The target is the ATP-dependent Clp protease adapter protein ClpS from Rhizobium, in a sequence that may cover only one domain of it.

Target, ClpS, numbered sequentially: MGSKDGALKPKTATKPRLKRPRLYKVILVNDDYTPREFVILVLRAVFRMSEETGYRVMMTAHKLGTCVVVVCARDIAETKASEATDLAKDAGFPLMFTTEPEE

Starting nanobody, also numbered sequentially along the chain: QVQLVESGGGLVQAGDSLRLSCAASGRTSFIISMAWFRQAPGKEREFVAAIRSYSGRTYYADSVRGRFTISKDNAKNTVNLRMNSLKSEDTAIYYCAASTGYSRDGYSDADLYDYWGQGTQVTVSS

A model of the two together, with the target as the first chain:
């Protein structure tokens, strides 16, 4: 009896696929040399994360090798990744942020 | 969280030199950049100079380049502004500012700065 109501659906037309601007991930790459507190500092300074969110992102990268930090427009993603990497370089650490397209 | 206190302002004659200091206290380990801004009577606040905490890189407004020098004493958590060859146009309230945010090109934007001092008056008479 329950399948009768669920089986009587009008044939749905195929929805047109909307073209969306391609978004990019900013990715934190783990390394064994950058102090944890400095990783959190960069996440706060460039990405405006709370300390709690920064800690979770840092720990994810530590455990899994990488962590997605943010998904945004390409130019913003590339700017933020390079700014975060430059801040780390200025402090003498190898910390790196990369970008890649979101699928 | 962060408190900034300026000192060193005063009345001087054109051509004189003056040194401003800004002492930072509180949770200063997160400061990425420090800067001086100024506001003359009837004018908008304007950028003077900035310094990056980690690289020590300095930036100057065109109106002060070559005359003013920003420096940082990390041991004392102080930022100094040495002002040489002062002009009447340099008369203003000078504000110390600090940022915990990073922007490669935004160092002259007041919106980058989260903490501000109360200001110190500099008056240059001719």
């Amino acid at each position: 009896m329950g399948s009768k109501d669920g089986a009587l659906k009008p044939k749905t037309a195929t929805k047109p696929r909307l073209k969306r601007p391609r978004l990019y991930k900013v990715i934190l790459v783990n390394d064994d040399y950058t102090p944890r507190e400095f990783v959190i500092l960069v996440l706060r300074a460039v990405f405006r994360m709370s300390e709690e969110t920064g800690y979770r992102v840092m720990m994810t990268a530590h455990k899994l090798g990488t962590c997605v930090v943010v998904v945004c427009a390409r130019d913003i993603a590339e700017t933020k990744a390079s700014e975060a990497t430059d801040l780390a370089k200025d402090a003498g650490f190898p910390l790196m942020f990369t970008t890649e397209p979101e699928e | 969280q962060v408190q900034l206190v300026e000192s060193g302002g005063g009345l001087v004659q054109a051509g004189d030199s003056l040194r401003l200091s800004c002492a930072a206290s509180g949770r200063t380990s997160f400061i990425i950049s420090m800067a001086w801004f100024r506001q003359a009577p009837g004018k908008e606040r304007e950028f003077v100079a900035a310094i990056r905490s980690y690289s020590g890189r300095t930036y100057y407004a065109d109106s002060v380049r070559g005359r003013f020098t920003i420096s940082k004493d990390n041991a004392k958590n102080t930022v100094n502004l040495r002002m040489n060859s002062l002009k009447s146009e340099d008369t203003a309230i000078y504000y110390c500012a600090a940022s915990t945010g990073y922007s490669r090109d935004g160092y002259s934007d007041a919106d980058l700065y989260d903490y501000w001092g109360q200001g110190t008056q500099v008056t240059v008479s001719s």

The complexes described here, and the verdicts on how well each variant binds, were all computed from predicted structures and their interfaces; none has been measured.

The first step made three substitutions in the starting nanobody, which served as the current lead: serine 55 to aspartate in CDR2, and tyrosine 102 to leucine and arginine 104 to phenylalanine in CDR3. Ser55 had rested against the target's Asp90. Tyr102 shared a backbone hydrogen bond with Ala45 and lay against Ala45, Val46, Glu83 and Leu87. Arg104 formed a salt bridge with Asp86, hydrogen bonds to the side chain and backbone of Ser82, and a further one from its own backbone to Glu83. The triple variant was predicted to destabilize the complex severely, and the lead was kept. The model gave no reliable placement, so no new contacts can be described. Charge may have contributed, since a positive side chain was lost near Asp86 and a negative one added near Asp90, but the three effects cannot be separated.

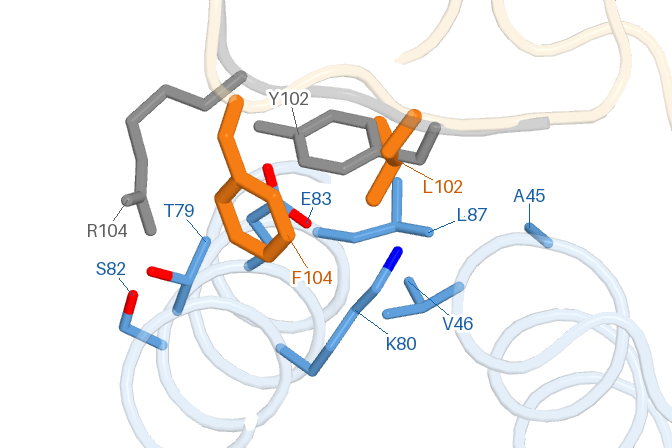
Tyrosine 102 to leucine and arginine 104 to phenylalanine, with the variant laid onto the earlier design's pose, the old side chains in gray, the new ones in orange, and target residues including Ala45, Val46, Ser82, Glu83 and Leu87 in blue. Dashes in these pictures mark polar contacts in a single prediction; a bond that most other predictions lack is treated as absent in the text.

The second step again began from the starting nanobody and combined phenylalanine 30 to leucine in CDR1, tyrosine 54 to phenylalanine in CDR2, and arginine 104 to valine in CDR3. Phe30 had packed against Leu41 and Arg44 of the target, and Tyr54 against Phe38, Asp90 and Ala91, while Arg104 made the polar contacts already described. The variant scored below the current lead and was set aside. Leu30 kept only a marginal touch on Arg44. Phe54 still covered Phe38 and Ala91 and reached Leu87, and Val104 lay against Glu83 and Asp86 without any polar bond. Ser55 gained a hydrogen bond to Asp90, and Tyr102 shifted from Ala45 toward Asp86. The loss of arginine's charge beside Asp86 is a plausible cause, though the combination does not isolate it.

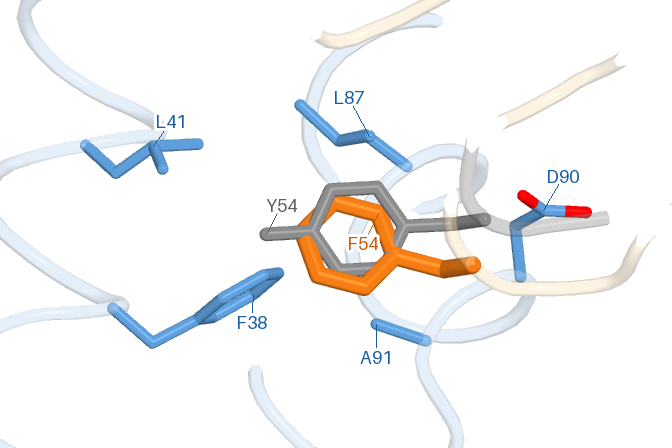
Tyrosine 54 to phenylalanine, shown with Phe38, Leu41, Leu87, Asp90 and Ala91 of the target.

The third step tested position 104 alone, with arginine 104 to isoleucine in the starting nanobody. The arginine's salt bridge with Asp86 and its hydrogen bonds around Ser82 and Glu83 were therefore at stake. The modelled interaction became weaker, and the lead did not change. Ile104 still packed against Glu83 and Asp86, but could offer them only a hydrocarbon surface. Neighboring residues rearranged: Ser55 and Tyr102 gained hydrogen bonds to Asp90 and Asp86, while Tyr102 gave up its packing on Ala45 and Val46. The likely reason is that an uncharged side chain cannot replace arginine's salt bridge in this acidic patch.

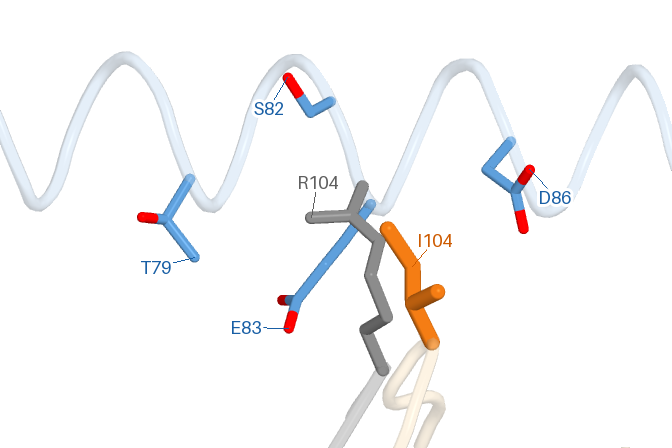
Arginine 104 to isoleucine, shown with Thr79, Ser82, Glu83 and Asp86 of the target.

Next came a single substitution in the middle of CDR3, tyrosine 102 to glutamine. The tyrosine had placed its ring among Ala45, Val46, Glu83 and Leu87, with its backbone bonded to that of Ala45. The variant was expected to be a much weaker binder than the current lead, which stayed as it was. The prediction did not settle on a dependable arrangement, so the fate of individual contacts is unknown. Glutamine is polar and has no ring, which probably suits the largely nonpolar surface of Ala45, Val46 and Leu87 poorly.

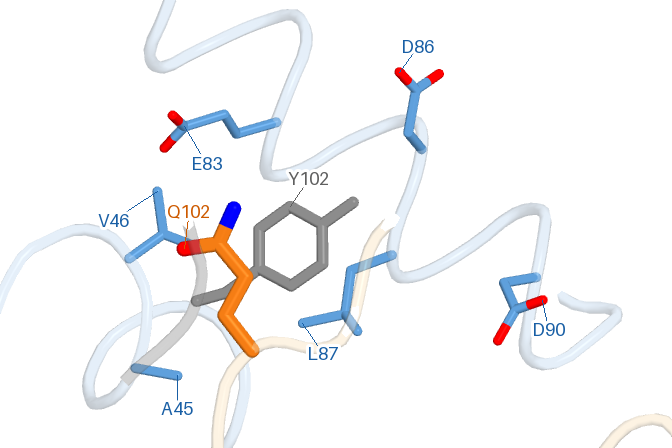
Tyrosine 102 to glutamine, shown with Ala45, Val46, Glu83, Asp86, Leu87 and Asp90 of the target.

The fifth step turned to CDR1 with the substitution of serine 29 to phenylalanine. Ser29 had made little more than a glancing contact with Leu41 of the target. The change was predicted to stabilize the complex, so Phe29 was carried forward in the new current lead. The new side chain packed against Glu37 and Leu41, while the neighboring Ile32 gave up its packing on Leu87. The gain probably reflects the larger nonpolar surface that phenylalanine sets against Leu41.

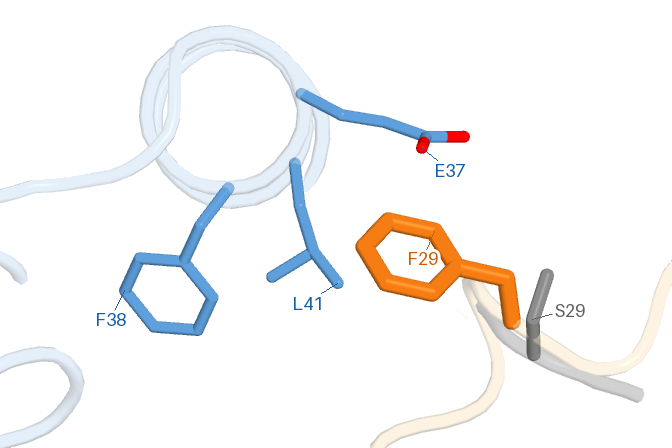
Serine 29 to phenylalanine, shown with Glu37, Phe38 and Leu41 of the target.

With Phe29 in place, the following step changed tyrosine 54 to asparagine. In this lead Tyr54 packed against Phe38, Leu41, Asp90 and Ala91. The variant scored below the current lead and was not adopted. Asn54 retained only its packing on Ala91, although Ile32 of the binder gained contact with Ala45. A small polar side chain seems a poor substitute for an aromatic ring beside Phe38 and Leu41.

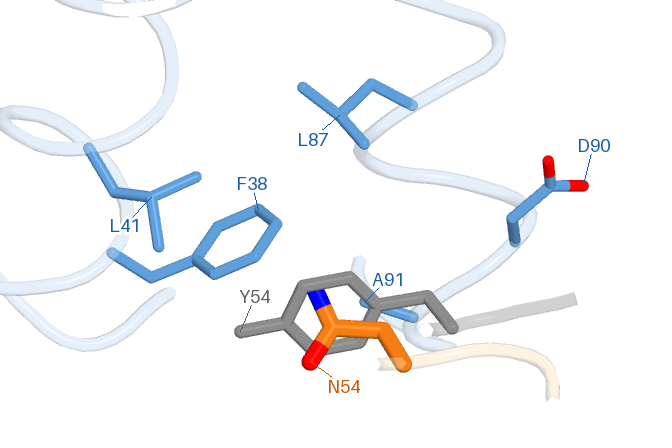
Tyrosine 54 to asparagine, shown with Phe38, Leu41, Leu87, Asp90 and Ala91 of the target.

The seventh step joined serine 55 to valine in CDR2 with glycine 101 to serine and tyrosine 102 to histidine in CDR3. Ser55 packed against Asp90, Gly101 lay at the edge of Ala45 and Arg48, and Tyr102 held its usual place over Ala45, Val46, Glu83 and Leu87. This combination was predicted to weaken binding greatly, leaving the lead unchanged. No trustworthy pose emerged from which to read new contacts. Histidine is aromatic but more polar than tyrosine, which may have counted against it on this surface; the other two substitutions could equally have contributed.

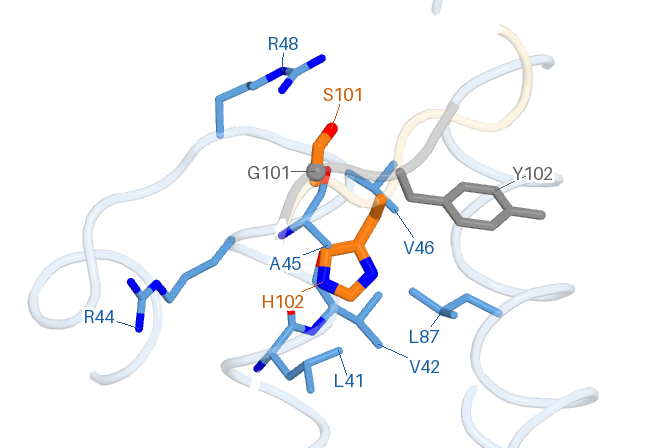
Tyrosine 102 to histidine and glycine 101 to serine, with the variant laid onto the earlier design's pose, shown with target residues including Leu41, Arg44, Ala45, Val46, Arg48 and Leu87.

Step eight returned to CDR2 with tyrosine 54 to phenylalanine as the only substitution, which removed a hydroxyl group and kept the ring. The tyrosine had lain against Phe38, Leu41, Asp90 and Ala91. The modelled interaction was essentially unchanged, and the current lead kept its tyrosine. Phe54 preserved all of that packing and added Leu87. The ring therefore appears to matter more here than the hydroxyl, for which no hydrogen bond to the target had been modelled.

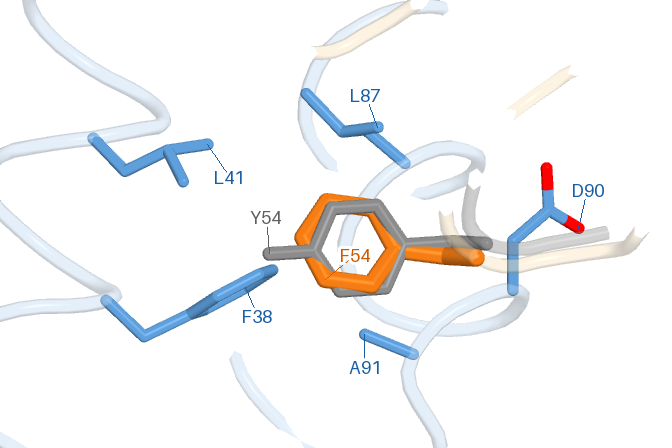
Tyrosine 54 to phenylalanine in the lead carrying Phe29, shown with Phe38, Leu41, Leu87, Asp90 and Ala91 of the target.

Three substitutions were then combined: phenylalanine 30 to histidine, tyrosine 54 to leucine, and arginine 104 to tyrosine. They replaced a ring against Leu41 and Arg44, a ring against the Phe38 and Ala91 region, and the arginine bound to Ser82, Glu83 and Asp86. The variant was expected to be a far weaker binder, and the lead stood. His30 hydrogen-bonded to Arg44 but no longer packed on Leu41, Leu54 held only Ala91, and Tyr104 kept its backbone hydrogen bond to Glu83 without the salt bridge to Asp86. Arg27 of the binder also lost its salt bridge with Glu51. The loss of charge pairing offers a reasonable explanation, but the share of each substitution is unknown.

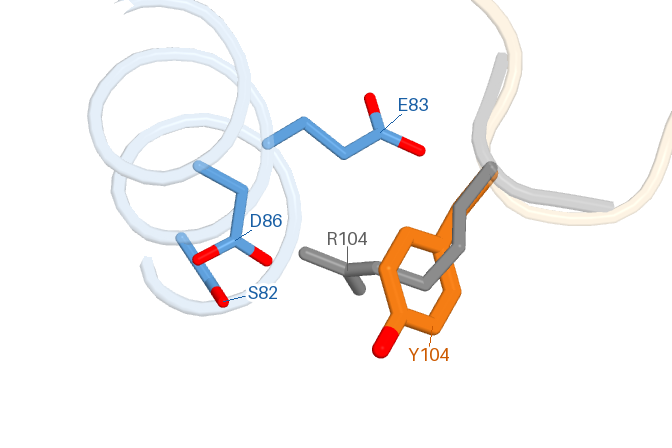
Arginine 104 to tyrosine, shown with Ser82, Glu83 and Asp86 of the target.

The tenth step tried tyrosine 102 to asparagine by itself, again at the CDR3 position that packed on Ala45, Val46, Glu83 and Leu87. The complex was predicted to be strongly destabilized, and the substitution was dropped. Asn102 kept the backbone hydrogen bond with Ala45 and some packing on Ala45 and Leu87, but lost Val46 and Glu83. Elsewhere, Phe29 and Ile32 gained packing on Phe38 and Leu87, while Arg104 lost its backbone hydrogen bond to Glu83. The backbone bond evidently did not compensate in the model, perhaps because asparagine offers so little nonpolar surface.

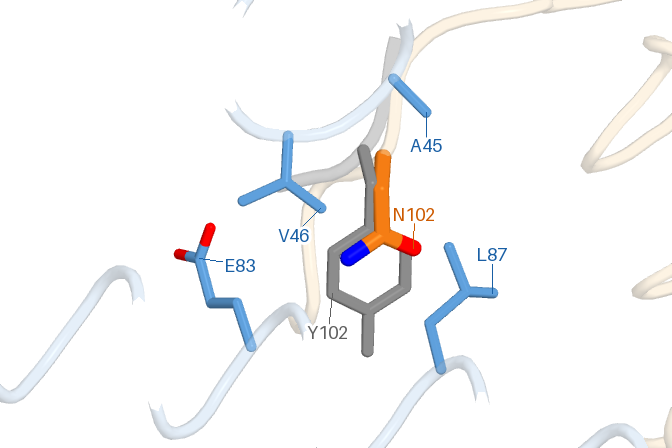
Tyrosine 102 to asparagine, shown with Ala45, Val46, Glu83 and Leu87 of the target.

In the next step phenylalanine 30 was changed to proline, alone. Phe30 sat in CDR1 against Leu41 and Arg44, between Phe29 and the rest of the loop. The variant scored far below the current lead, which was retained. Pro30 still touched Leu41 but not Arg44. The disturbance spread to its neighbors, as Arg27 lost its salt bridge with Glu51 and Phe29 its packing on Glu37, despite small gains by Ile32 on Ala45 and Arg104 on Ser82. Proline lacks the aromatic ring and has a smaller side chain, which may explain part of the loss.

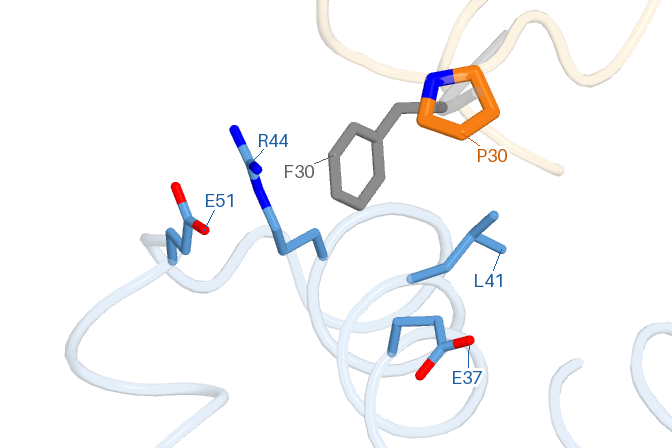
Phenylalanine 30 to proline, shown with Glu37, Leu41, Arg44 and Glu51 of the target.

The twelfth step made three adjacent substitutions in CDR3, each fairly conservative: tyrosine 102 to phenylalanine, serine 103 to threonine, and arginine 104 to lysine. Tyr102 and Arg104 made the main contacts of this loop, whereas Ser103 only grazed Glu83. The modelled interaction nevertheless became much weaker, and none of the three was carried forward. Phe102 reproduced the tyrosine's packing and backbone bond, and Thr103 behaved like the serine. Lys104, however, was left with slight contact to Glu83 and Asp86, without the salt bridge or hydrogen bonds. Lysine's positive charge alone may not replace arginine here, although the grouping prevents a firm assignment.

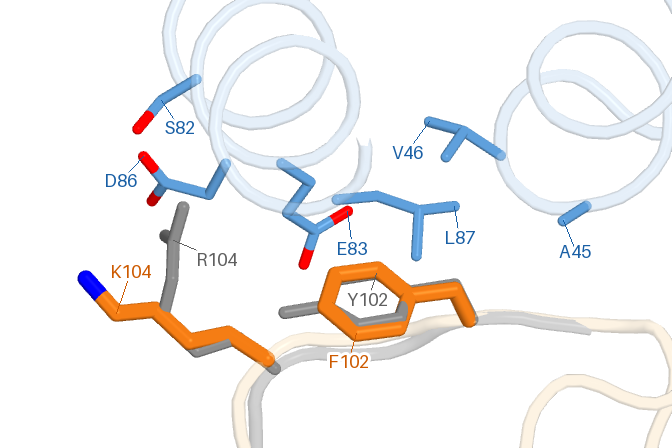
Tyrosine 102 to phenylalanine and arginine 104 to lysine, shown with Ala45, Val46, Ser82, Glu83, Asp86 and Leu87 of the target.

The following step combined serine 55 to aspartate with threonine 100 to glutamine and tyrosine 102 to threonine. Ser55 packed on Asp90, Thr100 brushed Ala45, and Tyr102 occupied the surface formed by Ala45, Val46, Glu83 and Leu87. The variant was predicted to bind far less well than the current lead, which remained in force. Once more the model offered no pose secure enough to interpret. Losing the aromatic ring at position 102 is a likely contributor, while the negative charge placed near Asp90 could be another.

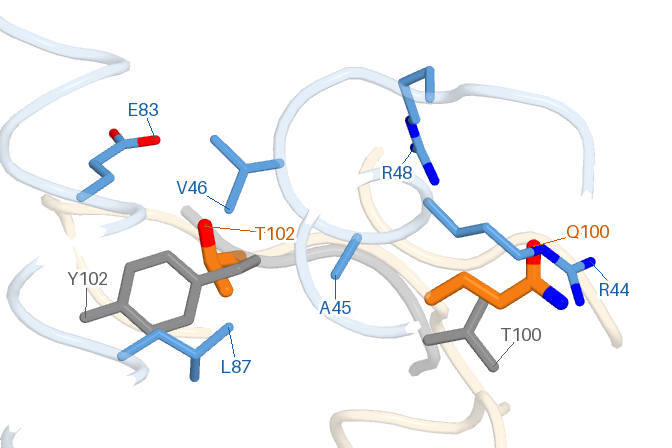
Tyrosine 102 to threonine and threonine 100 to glutamine, shown with Arg44, Ala45, Val46, Arg48, Glu83 and Leu87 of the target.

Step fourteen substituted glycine 101 to glutamate. This CDR3 glycine had only skimmed Ala45 and Arg48, the latter in a loop of the target. The result was level with the current lead, and glycine was kept. Glu101 formed a salt bridge with Arg48, as their opposite charges allow, but Arg104 lost its backbone hydrogen bond to Glu83. One change may have offset the other.

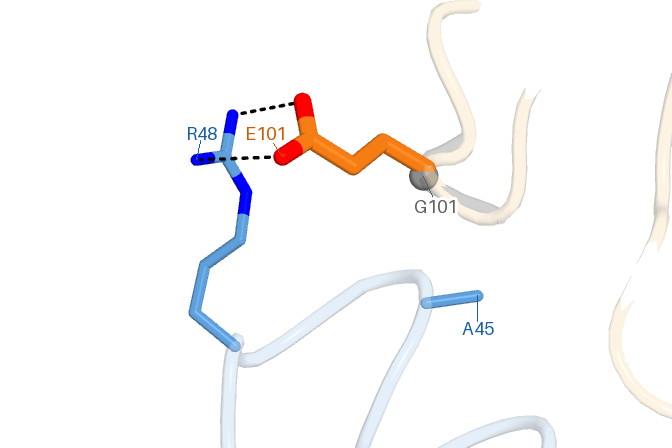
Glycine 101 to glutamate, shown with Ala45 and Arg48 of the target.

Position 102 was then changed alone once more, from tyrosine to arginine. The residue being replaced still packed on Ala45, Val46, Glu83 and Leu87 and shared its backbone bond with Ala45. The substitution was predicted to destabilize the complex strongly, so the lead was unaltered. No clear binding arrangement was obtained. A charged side chain is probably unfavorable against Ala45, Val46 and Leu87, even with Glu83 close by.

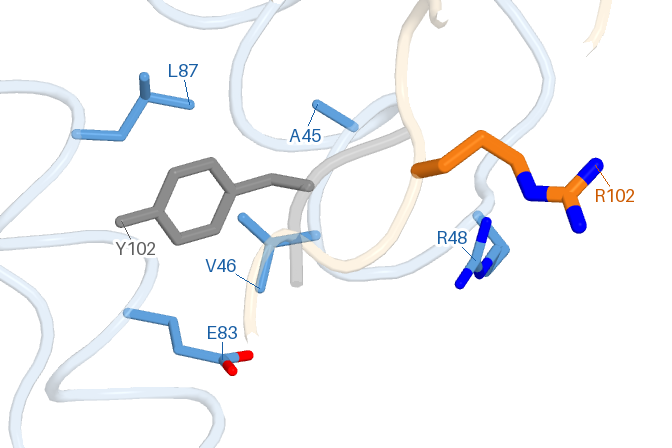
Tyrosine 102 to arginine, with the variant laid onto the earlier design's pose, shown with Ala45, Val46, Arg48, Glu83 and Leu87 of the target.

The next step put together phenylalanine 30 to leucine, tyrosine 54 to tryptophan, and arginine 104 to asparagine. The residues replaced had covered Leu41 and Arg44, packed around Phe38 and Ala91, and bonded to Ser82, Glu83 and Asp86, respectively. The variant was expected to be a much weaker binder and was rejected. Trp54 packed on Phe38, Ala91 and Phe93, but Leu30 held only Arg44 and Asn104 made no lasting contact with the target. Phe29 also came away from Glu37 and Leu41. Asparagine's lack of charge would account for the missing salt bridge, though not necessarily for the whole decline.

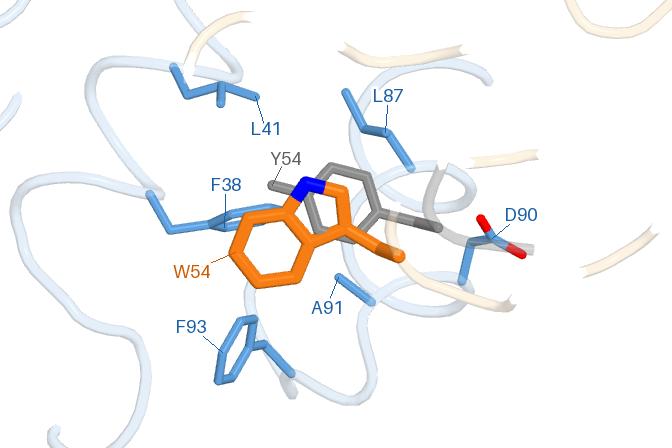
Tyrosine 54 to tryptophan in the triple variant, shown with Phe38, Leu41, Leu87, Asp90, Ala91 and Phe93 of the target.

Step seventeen made the same tyrosine 54 to tryptophan substitution without any companions. Tyr54 had been packed on Phe38, Leu41, Asp90 and Ala91. The variant scored about even with the current lead, and the tyrosine stayed. Trp54 kept Phe38, Leu41 and Ala91 but not Asp90, while Ile32 gained packing on Ala45 and Leu87. Like phenylalanine before it, tryptophan supplied an aromatic surface that this site appeared to tolerate.

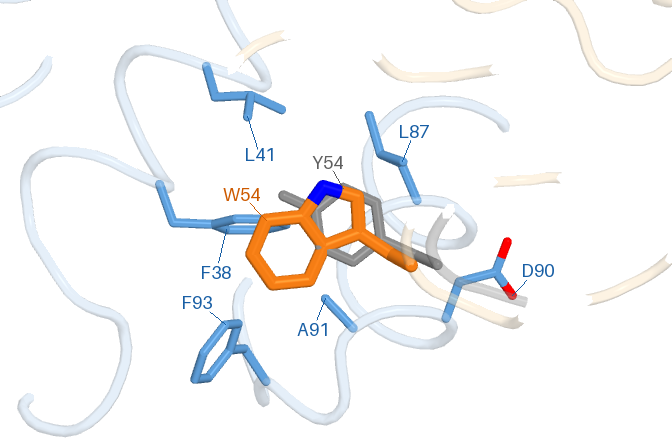
Tyrosine 54 to tryptophan as a single substitution, shown with Phe38, Leu41, Leu87, Asp90, Ala91 and Phe93 of the target.

Another triple variant followed, with arginine 27 to glutamate and phenylalanine 30 to leucine in CDR1, and tyrosine 102 to phenylalanine in CDR3. Arg27 formed a salt bridge with Glu51, although it also lay near the like-charged Arg44; Phe30 and Tyr102 held their familiar contacts. The complex was predicted to be far less stable, and the lead was kept. Glu27 had no steady contact with the target, Leu30 barely reached Leu41 and Arg44, and Phe29 lost its packing. Phe102 kept the backbone bond to Ala45 and lay against Glu83, Asp86 and Leu87. Reversing the charge opposite Glu51 was probably unfavorable, but its effect cannot be separated from the others.

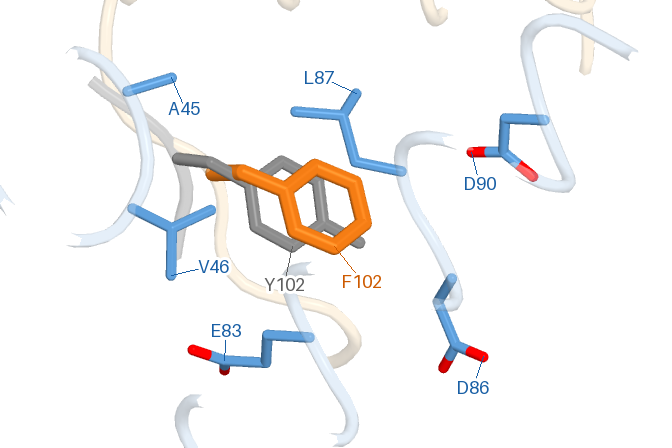
Tyrosine 102 to phenylalanine, shown with Ala45, Val46, Glu83, Asp86, Leu87 and Asp90 of the target.

Step nineteen combined phenylalanine 30 to tryptophan in CDR1 with serine 99 to threonine and glycine 101 to leucine in CDR3. Phe30 packed on Leu41 and Arg44, Ser99 had no steady contact, and Gly101 lay only at the margin of Ala45 and Arg48. The variant scored above the current lead, and all three substitutions were adopted. Trp30 extended the packing to Glu37 and Ile40 while keeping Leu41 and Arg44, and Leu101 settled against Arg48. Thr99 remained out of contact, and Ile32 gained Ala45 and Leu87. The larger aromatic surface of tryptophan may have helped, but the contribution of each substitution was not tested separately.

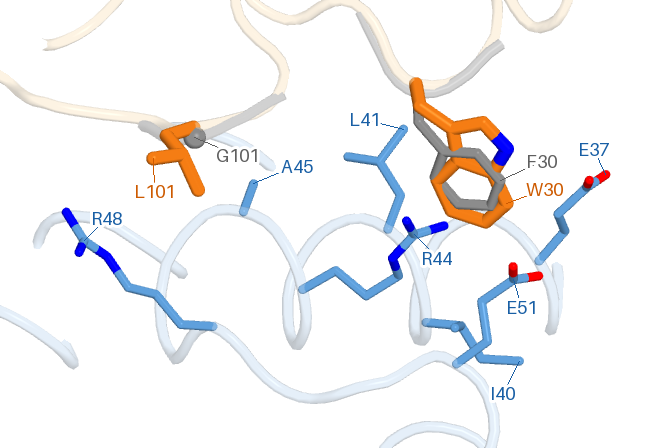
Phenylalanine 30 to tryptophan and glycine 101 to leucine, shown with Glu37, Ile40, Leu41, Arg44, Ala45, Arg48 and Glu51 of the target.

This was the best design overall, and it was predicted to be a far stronger binder than the starting nanobody. It differed from the start by phenylalanine 29, tryptophan 30, threonine 99 and leucine 101.

Final design: QVQLVESGGGLVQAGDSLRLSCAASGRTFWIISMAWFRQAPGKEREFVAAIRSYSGRTYYADSVRGRFTISKDNAKNTVNLRMNSLKSEDTAIYYCAATTLYSRDGYSDADLYDYWGQGTQVTVSS

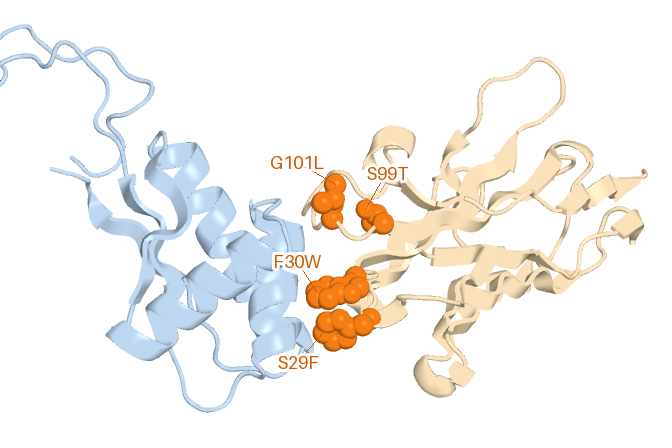
The whole final complex, with the target in pale blue, the binder in pale orange, and the side chains that differ from the start as orange spheres.

Taken together, the predictions favored a binder that set aromatic and nonpolar side chains against the ClpS helices and kept a well-placed arginine at their acidic edge. Position 102 was the most sensitive. Tyrosine served there against Ala45, Val46 and Leu87, and glutamine, asparagine and arginine each caused a large predicted loss on their own. Phenylalanine appeared only in combinations, so the need for the hydroxyl remained open. Position 104 favored arginine, facing Ser82, Glu83 and Asp86. Isoleucine was worse alone, and every combination that replaced the arginine, even with lysine, also fared worse.

In CDR2, position 54 called for an aromatic ring near Phe38 and Ala91; tyrosine, phenylalanine and tryptophan were about equal, whereas asparagine was worse. In CDR1, phenylalanine at position 29 brought a predicted gain against Leu41 and Glu37. Position 30 was best left to a large aromatic residue: proline was strongly unfavorable, and tryptophan belonged to the best combination, though its own share was not shown. Arginine 27 was worth keeping opposite Glu51, but its replacement was tested only alongside other changes.

Position 101 was more permissive, as glutamate matched glycine and leucine appeared in the best design. Serine 55 was never tested alone, so its replacements cannot be judged, although added negative charge near Asp90 would be a reasonable thing to avoid. Above all, the predictions advised against placing polar or charged side chains at position 102, or giving up the arginine at position 104.